Substitutions in a nanobody against a KOW domain-containing protein

The target is a KOW domain-containing protein from Pseudomonadaceae.

Target sequence: MPTKRGSEIKVGDLIHLGLGERTGRVVEFKTHPRLAELNPGITGRVAVTDRGSITIIDQAPIRIPE

Starting nanobody, numbered sequentially along the chain: EVQLVESGGGVVQPGGSLRLSCAASGFTFSDHDMYWYRQAAGIERELIAAIIHVDFPLYVDSVKGRFTISRDNSENTMYLQMNSLRAEDTGLYYCATLQVEPGGDLKTYWGQGTLVTVSS

Predicted starting complex, target first:
Amino acid sequence: MPTKRGSEIKVGDLIHLGLGERTGRVVEFKTHPRLAELNPGITGRVAVTDRGSITIIDQAPIRIPE
Amino acid sequence: EVQLVESGGGVVQPGGSLRLSCAASGFTFSDHDMYWYRQAAGIERELIAAIIHVDFPLYVDSVKGRFTISRDNSENTMYLQMNSLRAEDTGLYYCATLQVEPGGDLKTYWGQGTLVTVSS
């Protein structure tokens, strides 16, 4: 399963939104208002896609379509 | 319209367990982060757990090891399994999700809350 590091995801990328086959195209990023409260050692961004908004962790592998 | 409905709250003794549910509608549940907050009397709502990314759970330190967040995308329902409950866990528990508003602003949507009382 191909992946990109969360920090490498860019506007225009197609990413998987969950464990299934649903995908969304990233249209912008926003700052997560509370991520640091949950875990100060984790950094990430809210990926706004054409099918929903999910938080991606900078240090985590993000599933991408082949 | 985004709707979130919590259930499963109740009265339990210290050391007891409860499982909370959050039924979601009005959006594609599996495409969005989901959160649990709680609010004790006289203080602001506290974020306690999230399930983000591809079902990746996060917790504040005060609930780690005791609470488990999960979701069932086929039922559009999120859960909070609460074990080893303490008096300080008493409060109103809310589920929440983040959405992009028209015009691009990020907004948190809330349920009405379910009450958890931990008392001897």

Every structure here is computed, and every verdict on binding is a prediction drawn from a modelled interface rather than a measurement.

Would Y35L with I52V be a step backward for this binder? No, the prediction is a step forward, and this design becomes the current lead. In CDR1, Leu35 gives up the tyrosine's hydrogen bond and contact with target His32. In CDR2, the smaller Val52 still meets target Thr55 and Ile57, while binder Thr28 and His53 newly reach target Arg22 and Ile56, respectively. A better fit may outweigh the lost bond, but neither substitution can take the credit alone.

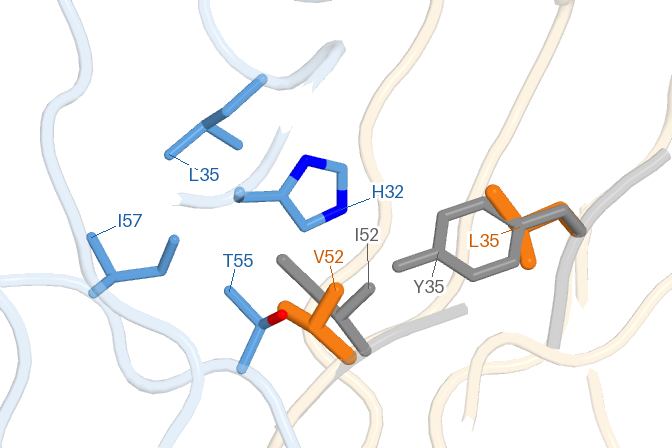
Y35L and I52V beside target His32, Leu35, Thr55 and Ile57, with old side chains gray, new ones orange and target residues blue. Throughout, dashed lines are the polar contacts of just the one model drawn; a bond that most other predictions lack is treated as absent in the text.

Up, down or flat: where does Y59L send predicted binding? Down, a long way. Tyr59 in CDR2 only grazes target Leu38, and leucine brushes both that residue and target Asn39. Such marginal contacts do not explain so large a loss.

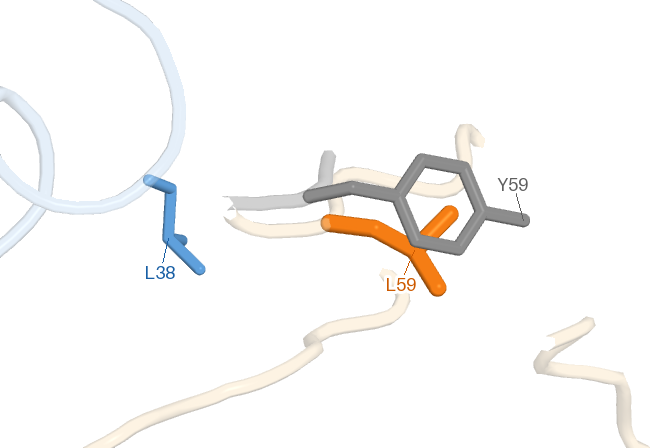
Y59L beside target Leu38.

Is G103K expected to enhance affinity, reduce it or leave it alone? To reduce it sharply. The backbone of Gly103 in CDR3 hydrogen-bonds to target Glu28, whereas Lys103 finds no lasting partner, and binder Asp31 stops resting against target Arg22. A nearby glutamate evidently does not guarantee a lysine a salt bridge.

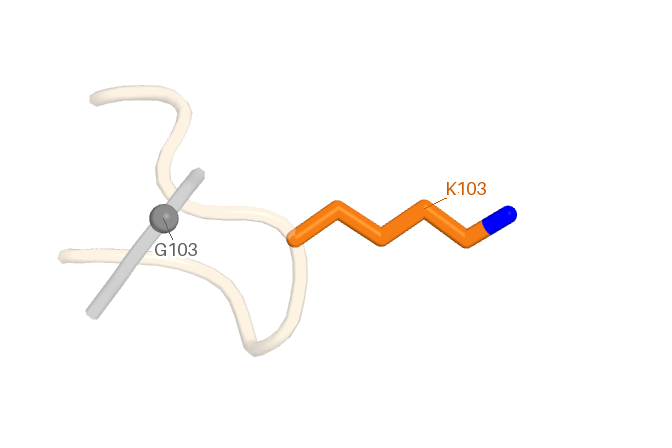
G103K, with the old binder laid onto the new pose.

Would you expect Y59H to loosen this binder's hold? Yes, the modelled hold loosens greatly. Histidine skims target Leu38 much as tyrosine does, so again the contacts offer no explanation. Since leucine also fares badly, Tyr59 may be supporting the nanobody's own structure.

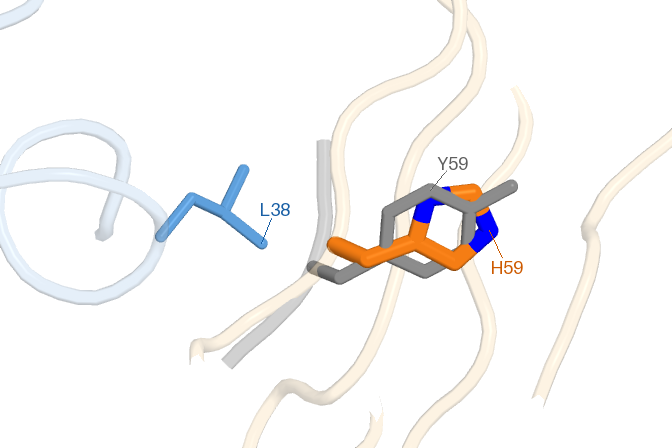
Y59H beside target Leu38.

What is your verdict on H32Y: tighter, looser or the same? Tighter, by prediction, and this design is now the current lead. Binder His32 in CDR1 lies against target Gly52, and the longer tyrosine extends that contact to Ser53. Binder Asp31 gains a backbone hydrogen bond with target Ser53, and binder Asp55 reaches target Leu19. Binder His53 trades target His16, Leu17 and Ile54 for Ile57. The larger ring plausibly settles CDR1 along the target's strand.

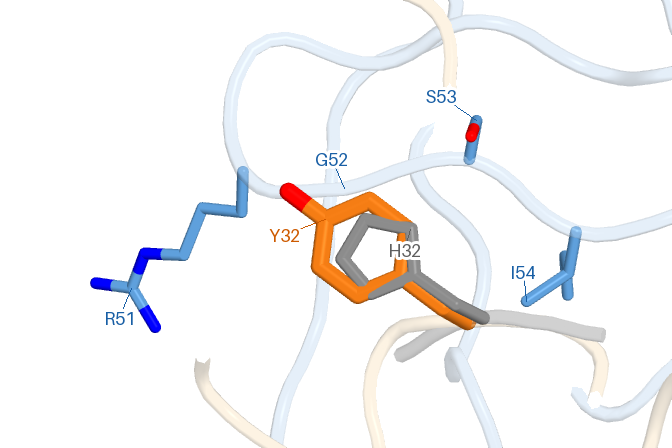
H32Y beside target Arg51, Gly52, Ser53 and Ile54.

Would L106T set the binder back? Yes, predicted binding worsens greatly. Leu106 in CDR3 rests on target Lys30 and Val46, while threonine keeps no stable contact. It seems too short and polar to cover the valine and the lysine's hydrocarbon stem, and a new contact between binder Val100 and target Ser53 does not compensate.

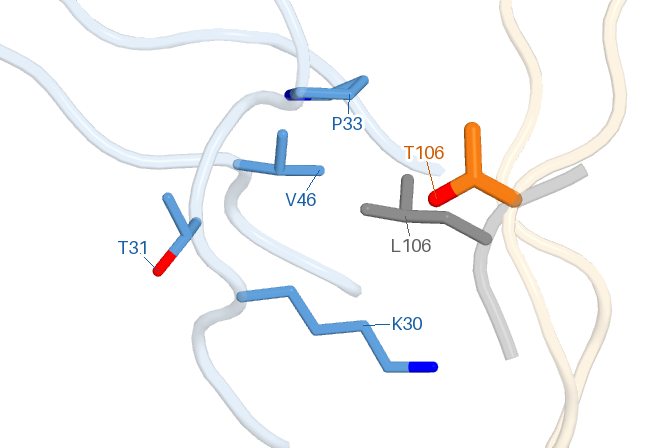
L106T beside target Lys30, Thr31, Pro33 and Val46.

Does computed binding go up, go down or stay flat with D33S and G104V? Steeply down. Asp33 in CDR1 touches target Ile54 and Thr55 and hydrogen-bonds to both the backbone and side chain of Thr55. Serine retains only the bond to the backbone, and binder Asp31 and Tyr32 lose their links to target Ser53. Val104 in CDR3 preserves the glycine's backbone bond to target Lys30, so suspicion falls on D33S, though it is not tested alone.

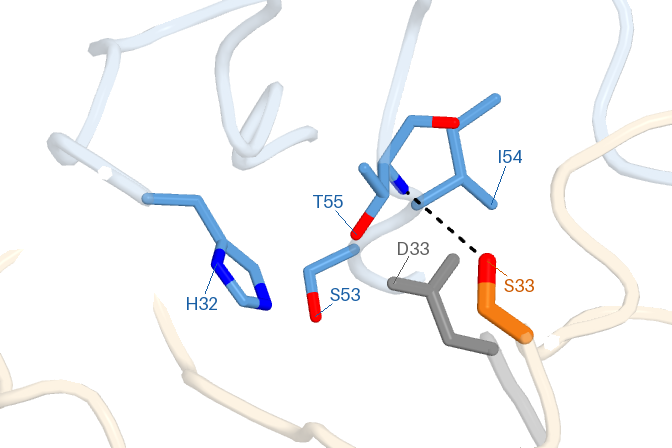
D33S beside target His32, Ser53, Ile54 and Thr55.

How would you categorise D55G: affinity-enhancing, reducing or neutral? Strongly reducing, in the prediction. Asp55 in CDR2 leans on target Leu19, and with glycine the binder can no longer be placed reliably. Removing the side chain may cost both that contact and some of the loop's rigidity.

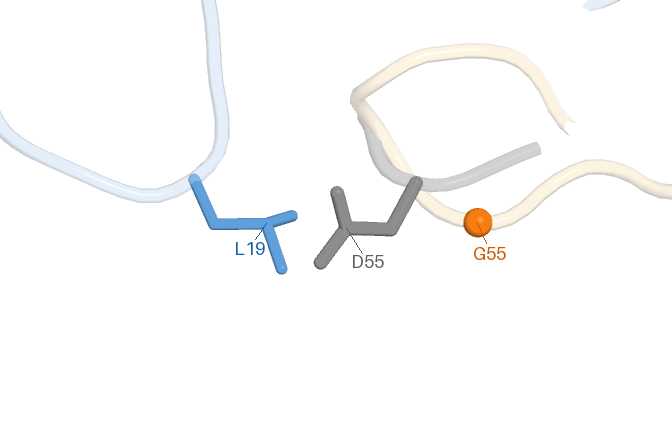
D55G beside target Leu19.

Should Y32H with H53S weaken the grip? Yes, the predicted grip is far weaker. Binder position 32 loses target Ser53, undoing an earlier gain. His53 in CDR2 lies against target Thr55, Ile56, Ile57 and Ile62. Serine hydrogen-bonds to the Thr55 backbone but abandons that largely hydrophobic surface, along with a bond to the Ile57 backbone. Both substitutions probably contribute.

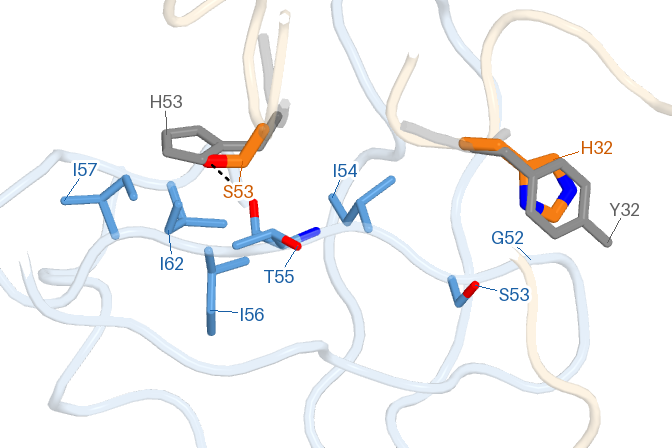
Y32H and H53S beside target Gly52, Ser53, Thr55, Ile56, Ile57 and Ile62.

Tighter, looser or the same with H53N and F56W? Looser, as modelled. Asn53 keeps the histidine's hydrogen bonds to the backbone of target Thr55 and Ile57, but loses its close fit against the isoleucines. In the same loop, Trp56 adds target Ile57 to the phenylalanine's contact with Ala60. This suggests that hydrogen bonds alone cannot replace the ring at binder position 53.

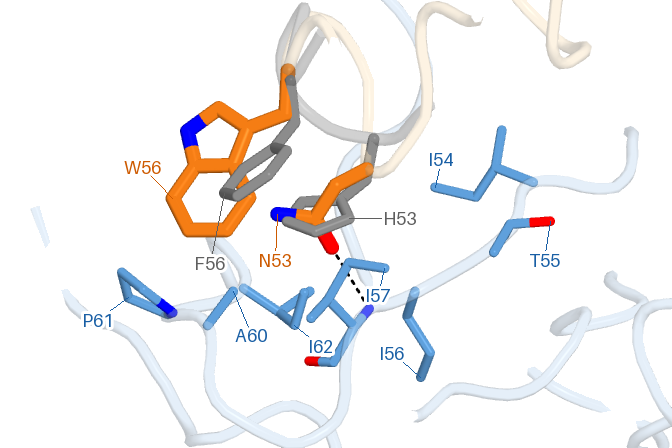
H53N and F56W beside target Thr55, Ile56, Ile57, Ala60 and Ile62.

Is P102H with G104W a step backward? Yes, a large one for predicted binding. In CDR3, Pro102 sits against target Val27 and Val48, and the Gly104 backbone bonds to target Lys30. The new design has no dependable bound arrangement. Replacing a rigid proline and a tiny glycine with aromatic residues may distort the turn, although their effects cannot be separated.

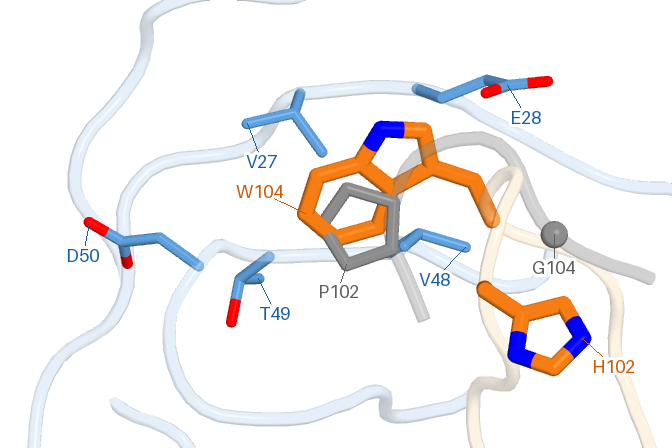
P102H and G104W beside target Val27, Glu28, Val48, Thr49 and Asp50.

Which way does predicted binding move with Y32N and V52I, if at all? Far down. Asn32 loses the tyrosine's contacts with target Gly52 and Ser53, binder Asp31 loses its backbone bond to that serine, and binder Asp33 slips off target Ile54. Ile52 keeps target Thr55 and Ile57 and adds target Leu35. Other contacts appear too, but they seem a poor exchange for a well-seated CDR1.

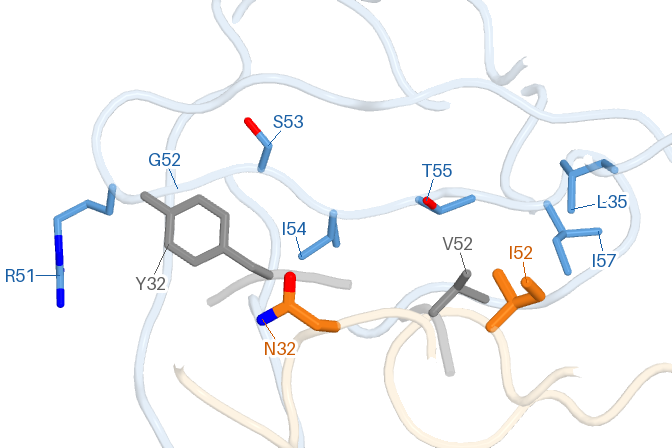
Y32N and V52I beside target Leu35, Gly52, Ser53, Thr55 and Ile57.

Do D31G and G103Y together count as enhancing, reducing or neutral? About neutral for predicted affinity, so the current lead stays. Gly31 gives up target Leu17 and the salt bridge to target Arg22, yet keeps the backbone bond to Ser53. Tyr103 likewise keeps its backbone bond to target Glu28, which lysine loses, and binder His53 gains target Ala60 and Pro61. The backbone may matter most at these positions, or opposing effects may cancel.

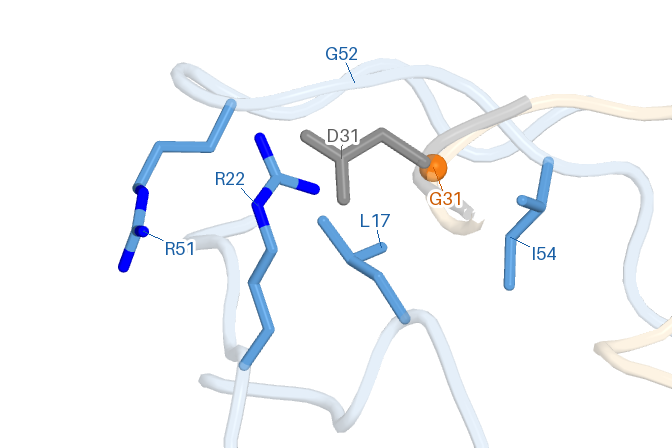
D31G beside target Leu17, Arg22, Arg51, Gly52 and Ile54.

Would you expect V100A with E101K to loosen the hold? No, the computed hold tightens, and both CDR3 substitutions join the current lead. Ala100 retains the valine's contacts with target Lys30 and Val48 and its backbone bond to Ser53. Lys101, like the glutamate, only brushes target Glu28 and Val48. The contacts do not explain the gain, though reversing the charge might relieve repulsion from target Glu28.

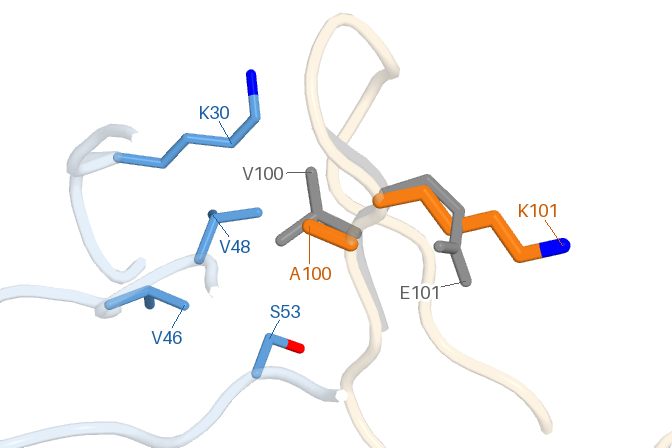
V100A and E101K beside target Lys30, Val46, Val48 and Ser53.

How do you judge Y32N with F56Y: tighter, looser or unchanged? Much looser, by prediction. Asn32 swaps the ring's coverage of target Gly52 and Ser53 for a hydrogen bond to the Ser53 backbone, whose backbone partner shifts from binder Asp31 to Asp33. Tyr56 loses the phenylalanine's contacts with target Ile57 and Ala60, perhaps because a hydroxyl suits that nonpolar patch poorly. Either loss could be responsible.

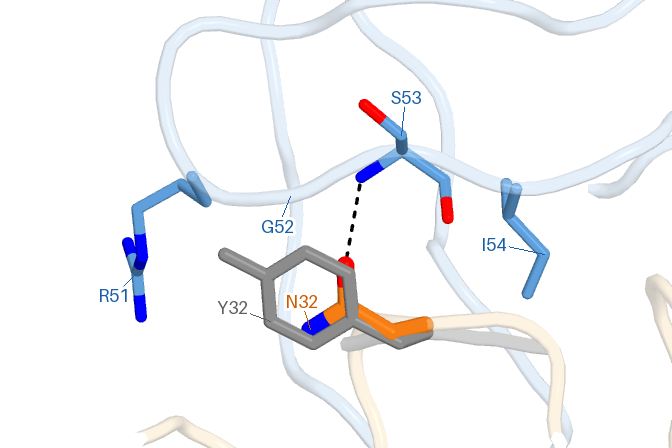
Y32N beside target Arg51, Gly52, Ser53 and Ile54.

Would V52P with L106Y cost the binder ground? Yes, predicted binding is far worse. Val52 contacts target Thr55 and Ile57, and Leu106 here meets target Pro33 and Val46. After the substitutions, the binder's placement is uncertain. Proline removes a backbone hydrogen-bond donor and may bend CDR2, while tyrosine may be too bulky for the leucine's site.

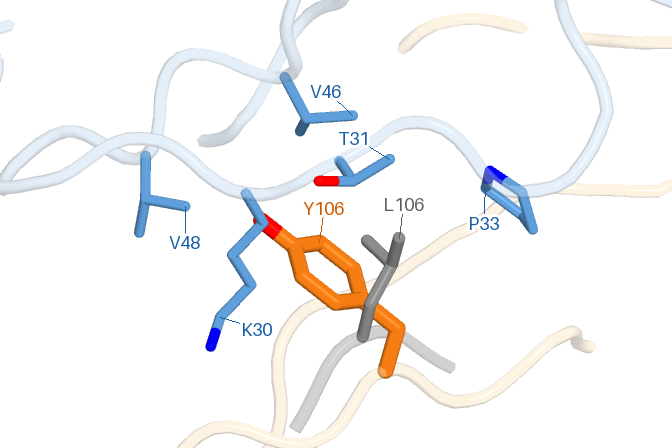
L106Y laid onto the earlier design's pose, beside target Lys30, Thr31, Pro33, Val46 and Val48.

Up, down or flat for D33L with D55M? Predicted binding goes sharply down. Asp33 hydrogen-bonds to target Thr55 and Asp55 touches target Leu19, but their hydrophobic replacements yield no trustworthy complex. A leucine side chain cannot make the bonds to the threonine, which is a plausible cause, though methionine may share the blame.

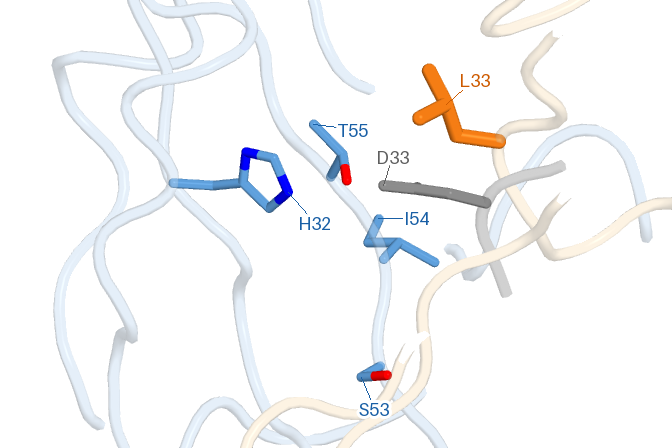
D33L beside target His32, Ser53, Ile54 and Thr55.

Where does L35Y belong: affinity-enhancing, reducing or neutral? Enhancing, as predicted, and this design becomes the current lead. Binder Leu35 has no consistent partner, whereas tyrosine reaches target His32 and hydrogen-bonds to it. Binder His53 also gains target Ala60 and Pro61, and binder Val54 gains target Leu17. Since restoring the tyrosine helps on its own, the gain from Y35L with I52V probably comes from the valine, although the surrounding sequence now differs.

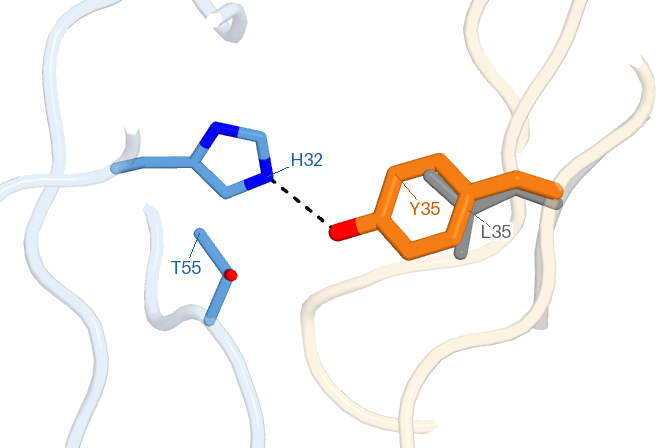
L35Y beside target His32 and Thr55.

Do D31L and H53Y slacken the binder's hold? Yes, the modelled hold loosens. Leu31 touches target Leu17 and Arg22 and keeps the backbone bond to Ser53, but cannot form the salt bridge. Tyr53 leaves target Ile56, Ile57, Ala60 and Pro61, turning to Ile54 and the backbones of His16 and Arg63. Because the design with Gly31 tolerates losing the salt bridge, the redirected ring is the likelier cause, though it is not isolated.

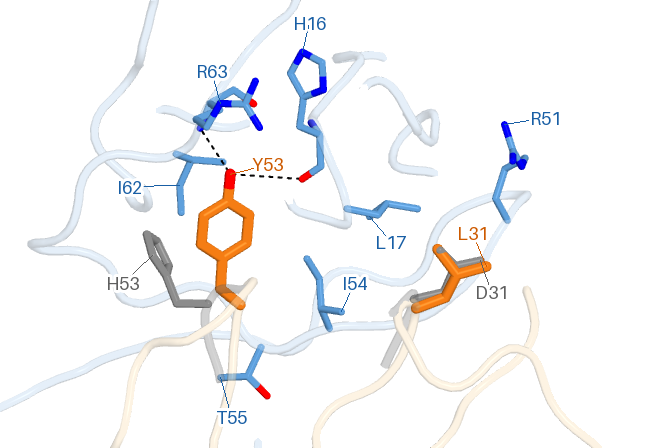
D31L and H53Y beside target His16, Leu17, Ile54, Thr55, Ile62 and Arg63.

The best design overall carries H32Y, I52V, V100A and E101K, with Tyr35 as in the start. It is predicted to bind far better than the starting nanobody, and its interface is modelled with confidence.

Final sequence: EVQLVESGGGVVQPGGSLRLSCAASGFTFSDYDMYWYRQAAGIERELIAAIVHVDFPLYVDSVKGRFTISRDNSENTMYLQMNSLRAEDTGLYYCATLQAKPGGDLKTYWGQGTLVTVSS

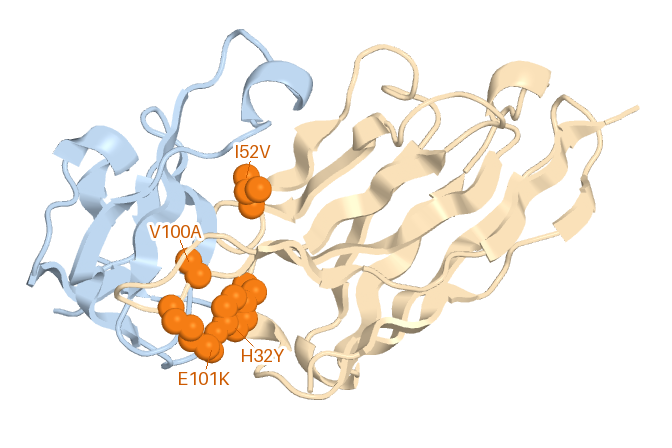
The whole final complex, with the target pale blue, the binder pale orange and side chains that differ from the start as orange spheres.

So what does this target want from a binder? Along the target stretch from Gly52 to Ile57, the predictions favor the broad ring of binder Tyr32, the hydrogen-bonding carboxylate of Asp33 and probably a compact valine at position 52. They also favor binder His53, which combines hydrogen bonds with a close fit against the target's isoleucines. Binder Tyr35 supplies the reach and polarity to engage target His32.

In CDR3, the predictions favor nonpolar Pro102 and Leu106 against the target's valines, backbone bonds from positions 103 and 104 to target Glu28 and Lys30, and Ala100 with Lys101 as a pair. Framework Leu47 and Val60, with Leu58 in CDR2, cover target Leu38, though no substitution tests them.

The predictions argue against replacing binder Tyr59 with leucine or histidine, trimming Asp55 to glycine, shortening Leu106 to threonine or placing lysine at position 103. Paired substitutions also warn, less directly, against asparagine at binder position 32, proline at 52, aromatic residues at both 102 and 104, and giving up Asp33 or His53.